Side-chain swaps in a minibinder against a redoxin domain-containing protein

The target is a redoxin domain-containing protein from a Betaproteobacteria bacterium, and the starting design is a 63-residue minibinder.

Target sequence: MAGLAARAGRCWARLGLIVVLGFAGASHAAAPVTGKLVVPATAAVAPLELRDMAGKLHRLSDYRGKVVLVNFWASWCEPCRDEMPSMNVLKQRMDGIRKDAFVVLAVNYAENEIRIGTFLQQQPLDFPVLLDPFSEVWRAWKPGLLPASFLIGRDGGLRYRVLGELDWAGPEAERAVRGLMQEKP

Starting design: MSRRRFIIYDLETGEEIYVDESELRRMEPFLRGSRNLVVADEDADNLEEILAQLRETYERRRR

The predicted pose of the binder on its target:
């Protein structure tokens, strides 16, 4: 009896305590990005078939011949939101080299159109936002944390995985994407 | 019976808490204001190693 109540009460108290301590140390500005481009052990990717905010169906296989950034995000995920403007910058730069050779697909974790739409009014994106309200793509891709991103080569193979926030407008990301754009399909 | 659970991990302290989806949704206002909090799937492969590496990178980059 006491053990069960103590565990439940301790869980809630620990949640509240950790949240308070985390916010005491939390800083919106100046926090460094933690993501790194990592070459995964396998080039295999799970299927992706989702509708965007306009109702258009996207299949990853429709993008063969192009470099694809598959990004997993949620509107409540602050590092997710913070990295997205750099994805706009990268997309615009790559379009300047070869239009539509680089595609960003932003897969939303488990939110509805109203929540996503509210976000997009405040932070417009230059690439499709895909809906995964039942987490089907999330479960298949197993990103593990938010944000997570995957760079897919022109042949449909996985080339890089990024766990955590990255500056996509930075030289590391630009070199990686440009290099992938120059691979044979 | 089993619900998908998440870990909210603090890159500054290394502390973590476990939450279900409803608890996660209630935490959204705090998460929105915090760049040092990582939300991870409890069942992610190699999660302890990944979180430790993220924290190590975070600490290195703050210098």
């Amino acid at each position: 009896m006491a053990g069960l109540a103590a565990r439940a009460g301790r869980c809630w108290a620990r949640l509240g305590l950790i949240v308070v301590l985390g916010f005491a140390g939390a800083s919106h500005a100046a926090a460094p990005v933690t993501g790194k481009l990592v070459v995964p052990a396998t080039a295999a990717v799970a299927p992706l078939e989702l509708r965007d905010m306009a109702g258009k169906l996207h299949r990853l296989s429709d993008y063969r011949g192009k470099v694809v950034l598959v990004n997993f995000w949620a509107s409540w995920c602050e590092p997710c939101r913070d990295e997205m403007p750099s994805m706009n910058v990268l997309k615009q730069r790559m379009d300047g080299i070869r239009k539509d050779a680089f595609v960003v697909l932003a897969v939303n974790y488990a939110e509805n159109e109203i929540r996503i739409g509210t976000f997009l009014q405040q932070q417009p994106l230059d690439f499709p936002v895909l809906l995964d309200p039942f987490s089907e793509v999330w479960r298949a891709w197993k990103p593990g944390l938010l944000p997570a991103s995957f760079l897919i080569g022109r042949d449909g193979g996985l080339r890089y995985r990024v766990l955590g926030e990255l500056d996509w407008a930075g030289p590391e990301a630009e070199r990686a994407v440009r290099g992938l754009m120059q691979e044979k399909p | 019976m089993s619900r998908r659970r998440f870990i909210i991990y603090d890159l500054e302290t290394g502390e973590e808490i476990y939450v279900d989806e409803s608890e996660l949704r209630r935490m959204e206002p705090f998460l929105r204001g915090s760049r040092n909090l990582v939300v991870a799937d409890e069942d992610a492969d190699n999660l302890e190693e990944i979180l430790a590496q993220l924290r190590e990178t975070y600490e290195r980059r703050r210098r």

The binder's first helix lies against target W76, which is contacted by binder L24, E28 and L31, and E28 also forms a salt bridge with target R115. In the following loop, binder R32 makes a backbone hydrogen bond with W76, while binder R35 pairs with target D82 and E165. The third strand runs along a target loop, with backbone hydrogen bonds from binder V39 to target L146 and from binder D41 to target G144. The second helix rests on target P32, T34, L145 and L163.

All structures here are predicted, and every effect on binding is a judgment computed from the modelled interface, not a measurement. Each new design is compared with the working design, the best one so far.

1. The swaps are E to D at position 12, E to P at position 28 and F to P at position 30. Predicted binding is sharply reduced. The new design has no reliable placement on the target. Of the original residues, only E28 has steady contacts, with target W76 and R115. Proline cannot supply its charge, and two prolines probably disrupt the first helix, although the swaps are not tested separately.

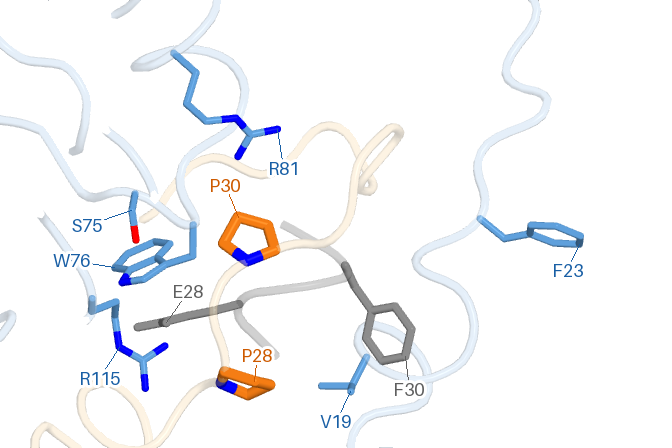
E to P at positions 28 and 30, with target residues including W76, R81 and R115; in the close-ups, old side chains are gray, new ones orange and target residues blue. Here and below, any dashes link polar atoms that lie close in one sampled model; the discussion ignores those that don't recur across predictions.

2. This design changes R to Y at position 32 and S to T at position 34. It underperforms badly in silico. Binder Y32 packs against target R81, removing a pairing of like charges, but the backbone hydrogen bond to target W76 is lost and the binder shifts. Loop position 34 only grazes the target before and after. The lost bond may matter more than the charge relief, but either swap could be responsible.

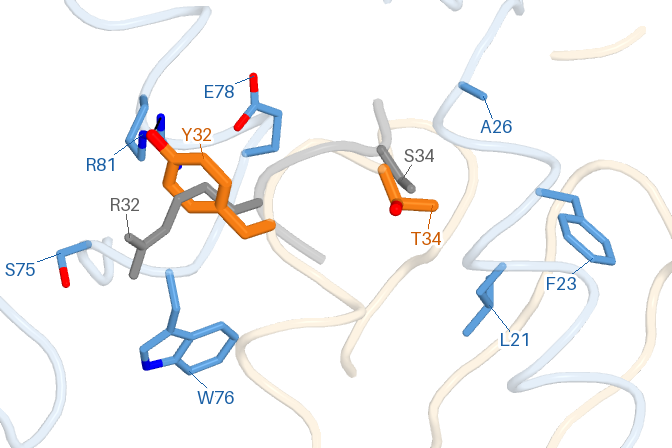
R to Y at position 32 and S to T at position 34, with target residues including S75, W76, E78 and R81.

3. With E to R at position 12 and T to V at position 57, predicted affinity increases. Binder V57, in the second helix, packs on target T34 as threonine did, with a methyl in place of the hydroxyl. Binder R12, in a loop, only brushes target A26. The binder resettles, giving up some packing but gaining salt bridges from its D45 to target K142 and its E49 to target R161. These may explain the gain, which cannot be assigned to one swap. Both swaps enter the working design.

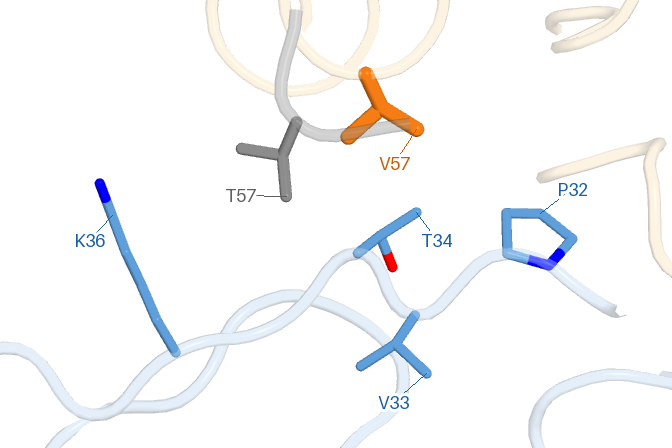
T to V at position 57, with target P32, V33, T34 and K36.

4. Next come A to Q at position 40, E to Q at position 49 and L to I at position 54. Together they are expected to reduce affinity greatly. No dependable pose emerges, so the new contacts cannot be read. Glutamine at 49 cannot form the salt bridge to target R161, while the other swaps reshape side chains that lightly touch target L145. Any of them could contribute.

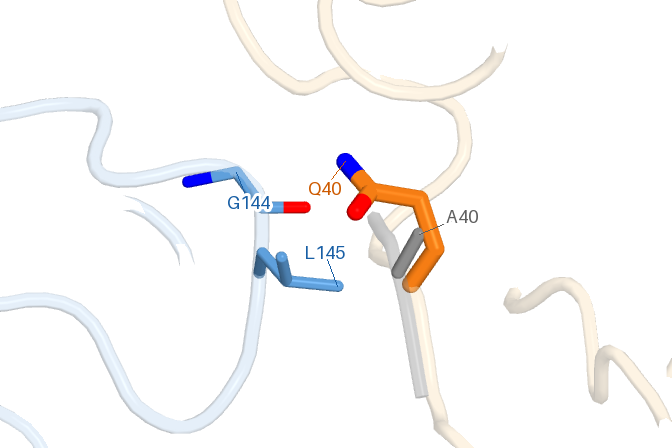
A to Q at position 40, with the variant laid onto the earlier design's pose beside target G144 and L145.

5. The design takes Y to M at position 18 and L to Y at position 31, and predicted affinity decreases steeply. Position 18, in the second strand, has no lasting target contact either way. Binder Y31 still packs on target W76, but the pose moves, and binder L24 loses its packing and E28 its hydrogen bond there. The larger ring may disturb the first helix's fit, though the swap at 18 could also play a part.

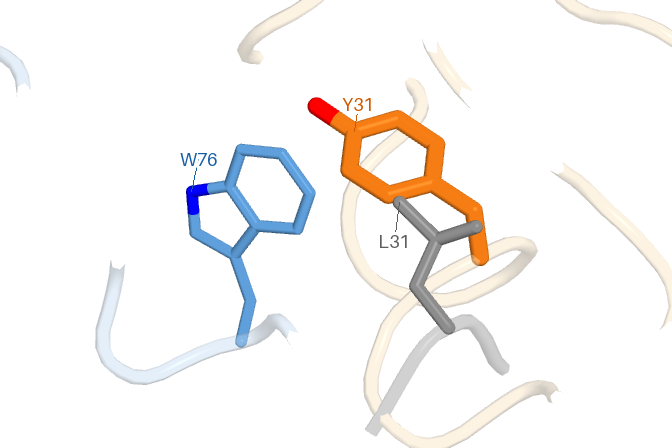
L to Y at position 31, with target W76.

6. A single swap, V to A at position 57, leaves predicted binding much reduced. Alanine still touches target T34, but the binder shifts and, despite new packing elsewhere, loses the salt bridges to target K142 and R161. Valine's extra bulk seems to help hold the second helix where those charges can meet.

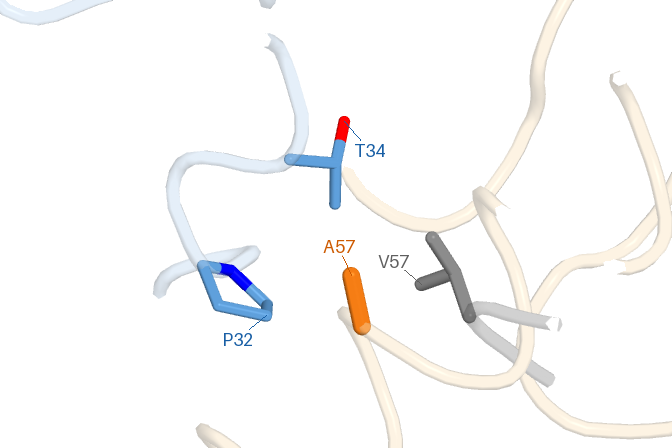
V to A at position 57, with target P32 and T34.

7. Swapping E to F at position 28 gives a design that underperforms by a wide margin in silico. Phenylalanine keeps the packing on target W76 but can neither hydrogen-bond to it nor pair with target R115. The pose changes, and binder E21 loses its hydrogen bond to target Y109. This helix position apparently needs polar chemistry as well as packing.

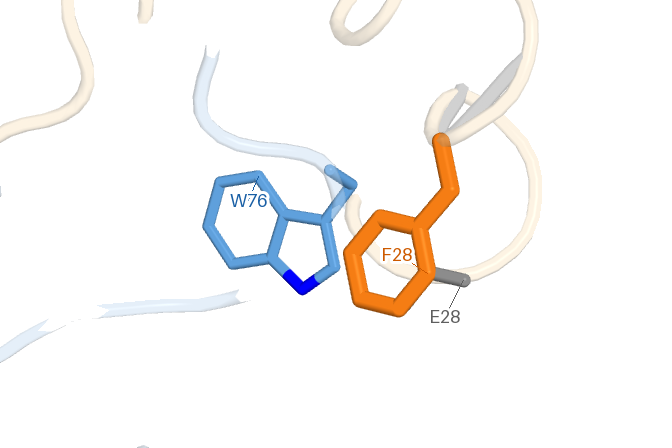
E to F at position 28, with target W76 and the old binder laid onto the new pose.

8. Here the swap is A to Y at position 40, and predicted affinity decreases. Alanine, in the third strand, only skims target G144 and L145, whereas tyrosine packs on L145. However, the binder moves, its V38 loses contact with L145, and its R32 loses the backbone bond to target W76. The large ring seems to gain its contact at the expense of others.

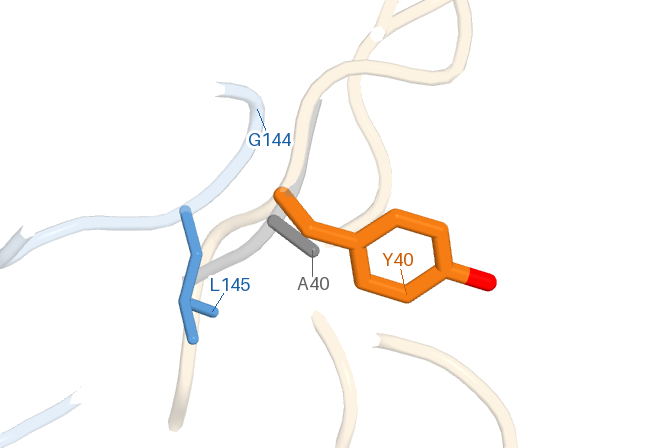
A to Y at position 40, with target G144 and L145.

9. The design with S to N at position 34 outperforms the working design in silico. Serine grazes target E78 and P79, and asparagine grazes only E78, so local contacts do not explain the gain. Farther off, binder I50 regains packing on target L163 and binder L54 on target T34. Asparagine may favor a loop shape that seats the binder better. The swap is carried forward.

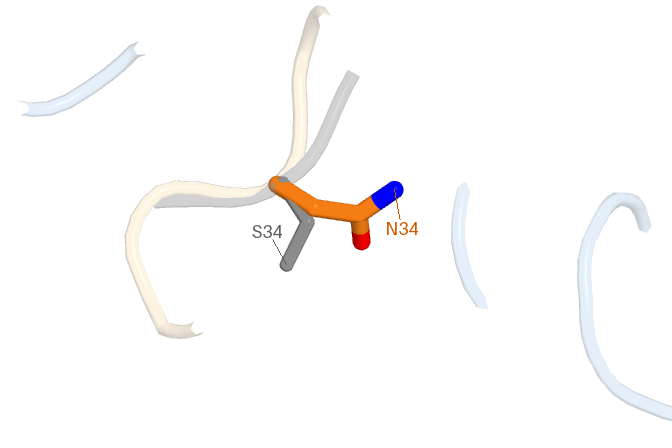
S to N at position 34, with the old binder laid onto the new pose and no target residue close enough to draw.

10. For D to Y at position 45 with I to A at position 50, predicted binding is strongly reduced. Binder Y45, in a loop, finds no steady partner to replace the salt bridge with target K142. In the second helix, I50 packs on target G144, L145 and L163, while alanine hardly reaches the leucines. The binder shifts and also loses the salt bridge to target R161. Both swaps remove plausible supports, so their shares are unknown.

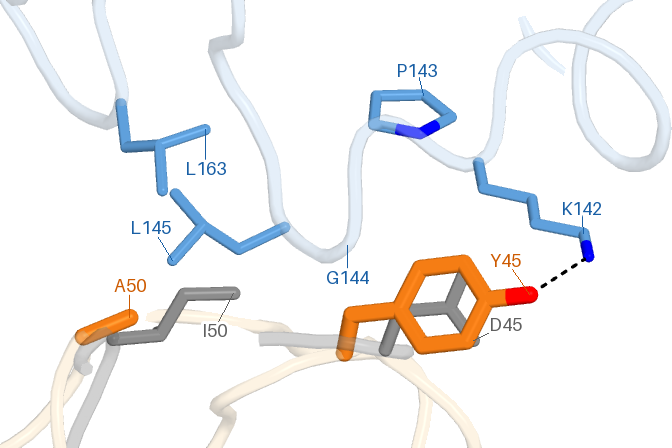
I to A at position 50 and D to Y at position 45, with target K142, P143, G144, L145 and L163.

11. Changing I to W at position 50 is expected to reduce affinity substantially. Despite its size, tryptophan makes only glancing contact with target G144 and L163, and none with L145. The pose moves, and binder R4 loses a hydrogen bond to target Y109. Since alanine also packs poorly here, the patch seems to suit a medium-sized aliphatic side chain.

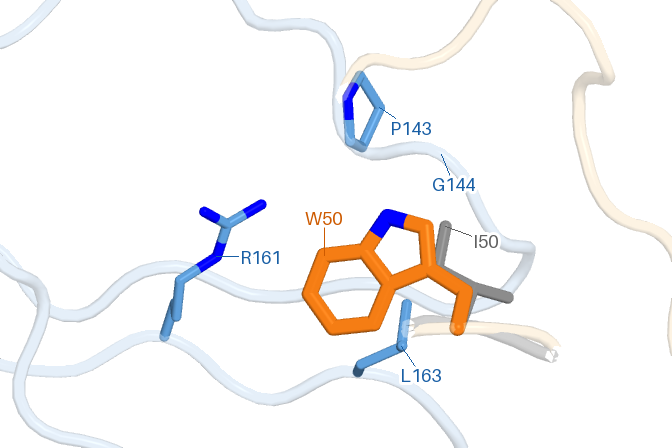
I to W at position 50, with target P143, G144, R161 and L163 and the old binder laid onto the new pose.

12. This design combines R to W at position 32, A to L at position 40 and Q to H at position 53. It underperforms in silico. Binder W32 packs on target S75, W76 and R81 but, like tyrosine earlier, lacks the backbone bond to W76. Binder L40 touches the target as lightly as alanine does. Binder H53 keeps glutamine's hydrogen bond to the target T34 backbone, loses the one to L163 and packs on target K36. Binder R4 and E21 also lose their bonds to target Y109. The added packing may not repay these losses, though no swap is isolated.

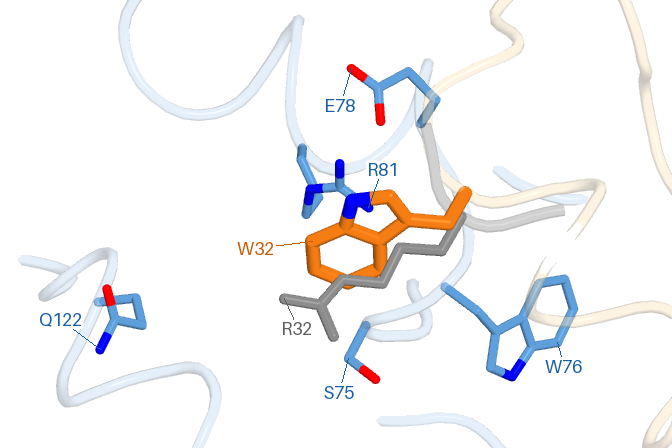
R to W at position 32, with target residues including S75, W76, E78 and R81.

13. With M to E at position 1 and N to H at position 34, predicted affinity falls markedly. Position 1 has no steady target contact in either form, and histidine, like asparagine, only brushes target E78. The binder shifts, losing its R4 hydrogen bond to target Y109 and its L11 packing on target T34. The swapped residues' own contacts offer no explanation.

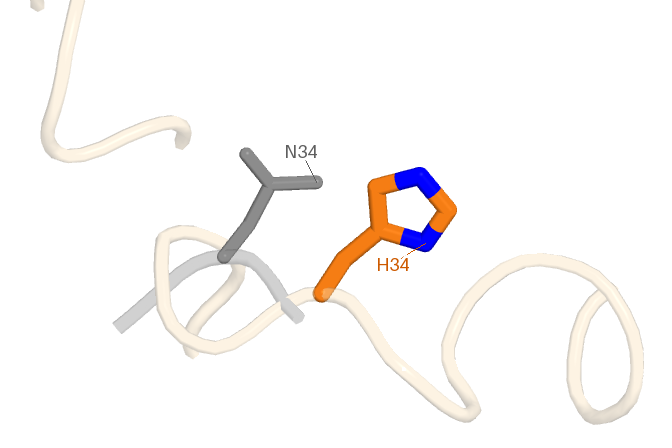
N to H at position 34, with no target residue close enough to draw.

14. The swaps are R to F at position 4 and N to S at position 34. Predicted binding is reduced. Binder R4, in a loop, hydrogen-bonds to target Y109 and packs on target W138, though it lies near the like-charged R139. Phenylalanine gives up these contacts and meets target L4 in a shifted pose. Restoring serine undoes the gain of design 9, and binder L54 again leaves target T34, so the swap at 4 need not be the cause.

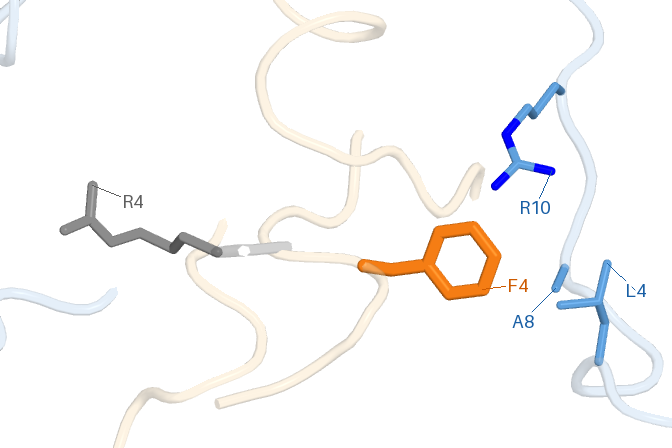
R to F at position 4, with target L4, A8 and R10 and the old binder laid onto the new pose.

15. This design carries V to F at position 38, D to E at position 41 and Q to M at position 53. Predicted binding is improved. Where valine in the third strand packs only on target L145, F38 also reaches target T34, P79, P147 and E165. Binder E41 preserves the hydrogen bonds to target W138 and the G144 backbone. Binder M53 trades hydrogen bonds for packing on target T34 and L163, and binder N46 gains a bond to the target P143 backbone. Some contacts go, including the salt bridge from binder R35 to target E165. Fuller nonpolar packing is a plausible explanation, but the credit belongs to the set, and all three swaps join the working design.

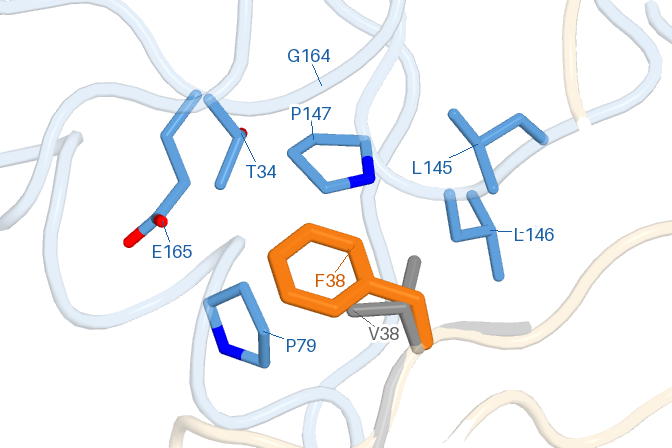
V to F at position 38, with target residues including T34, P79, L145, P147 and E165.

16. The swap is L to Y at position 31, this time alone, and predicted affinity decreases sharply. Tyrosine packs on target W76 as leucine does, but neighboring binder R32 loses its backbone hydrogen bond to that residue. Together with design 5, this suggests that the larger ring upsets the fit around W76.

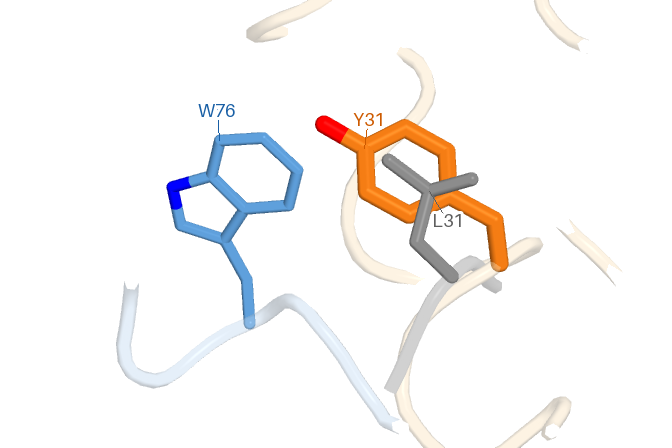
L to Y at position 31, shown beside target W76.

Design 15 is the best overall, with a confidently modelled interface and predicted binding far better than at the start. It carries E to R at position 12, S to N at position 34, V to F at position 38, D to E at position 41, Q to M at position 53 and T to V at position 57.

Final design: MSRRRFIIYDLRTGEEIYVDESELRRMEPFLRGNRNLFVAEEDADNLEEILAMLREVYERRRR

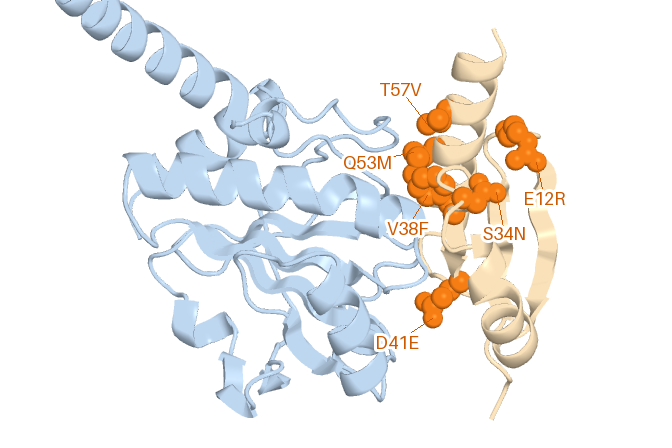
The whole final complex, with the target pale blue, the binder pale orange and the side chains that differ from the start as orange spheres.

The predictions favor a binder that fits closely around target W76, with leucine at binder positions 24 and 31, glutamate at 28 to reach both W76 and target R115, and an intact backbone bond from position 32. Asparagine is favored at binder position 34, apparently for indirect reasons. Along the third strand, the preferred design keeps backbone bonds from positions 39 and 41 to target L146 and G144, with a small residue at 40. It also has an aromatic ring at 38 against target P79, L145 and P147, and an acid at 41 bonding to target W138, although neither swap is tested alone.

Around the second helix, the predictions favor moderately sized nonpolar side chains, with binder I50, M53 and V57 covering target L145, L163 and T34, and acids at binder positions 45 and 49 facing target K142 and R161. They disfavor phenylalanine at 28, tyrosine at 31 or 40, tryptophan at 50 and alanine at 57. Designs with prolines in the first helix or an aromatic residue at 32 also fare poorly, though other swaps accompany them. Extra bulk appears useful only where the surrounding backbone bonds and packing can stay in place.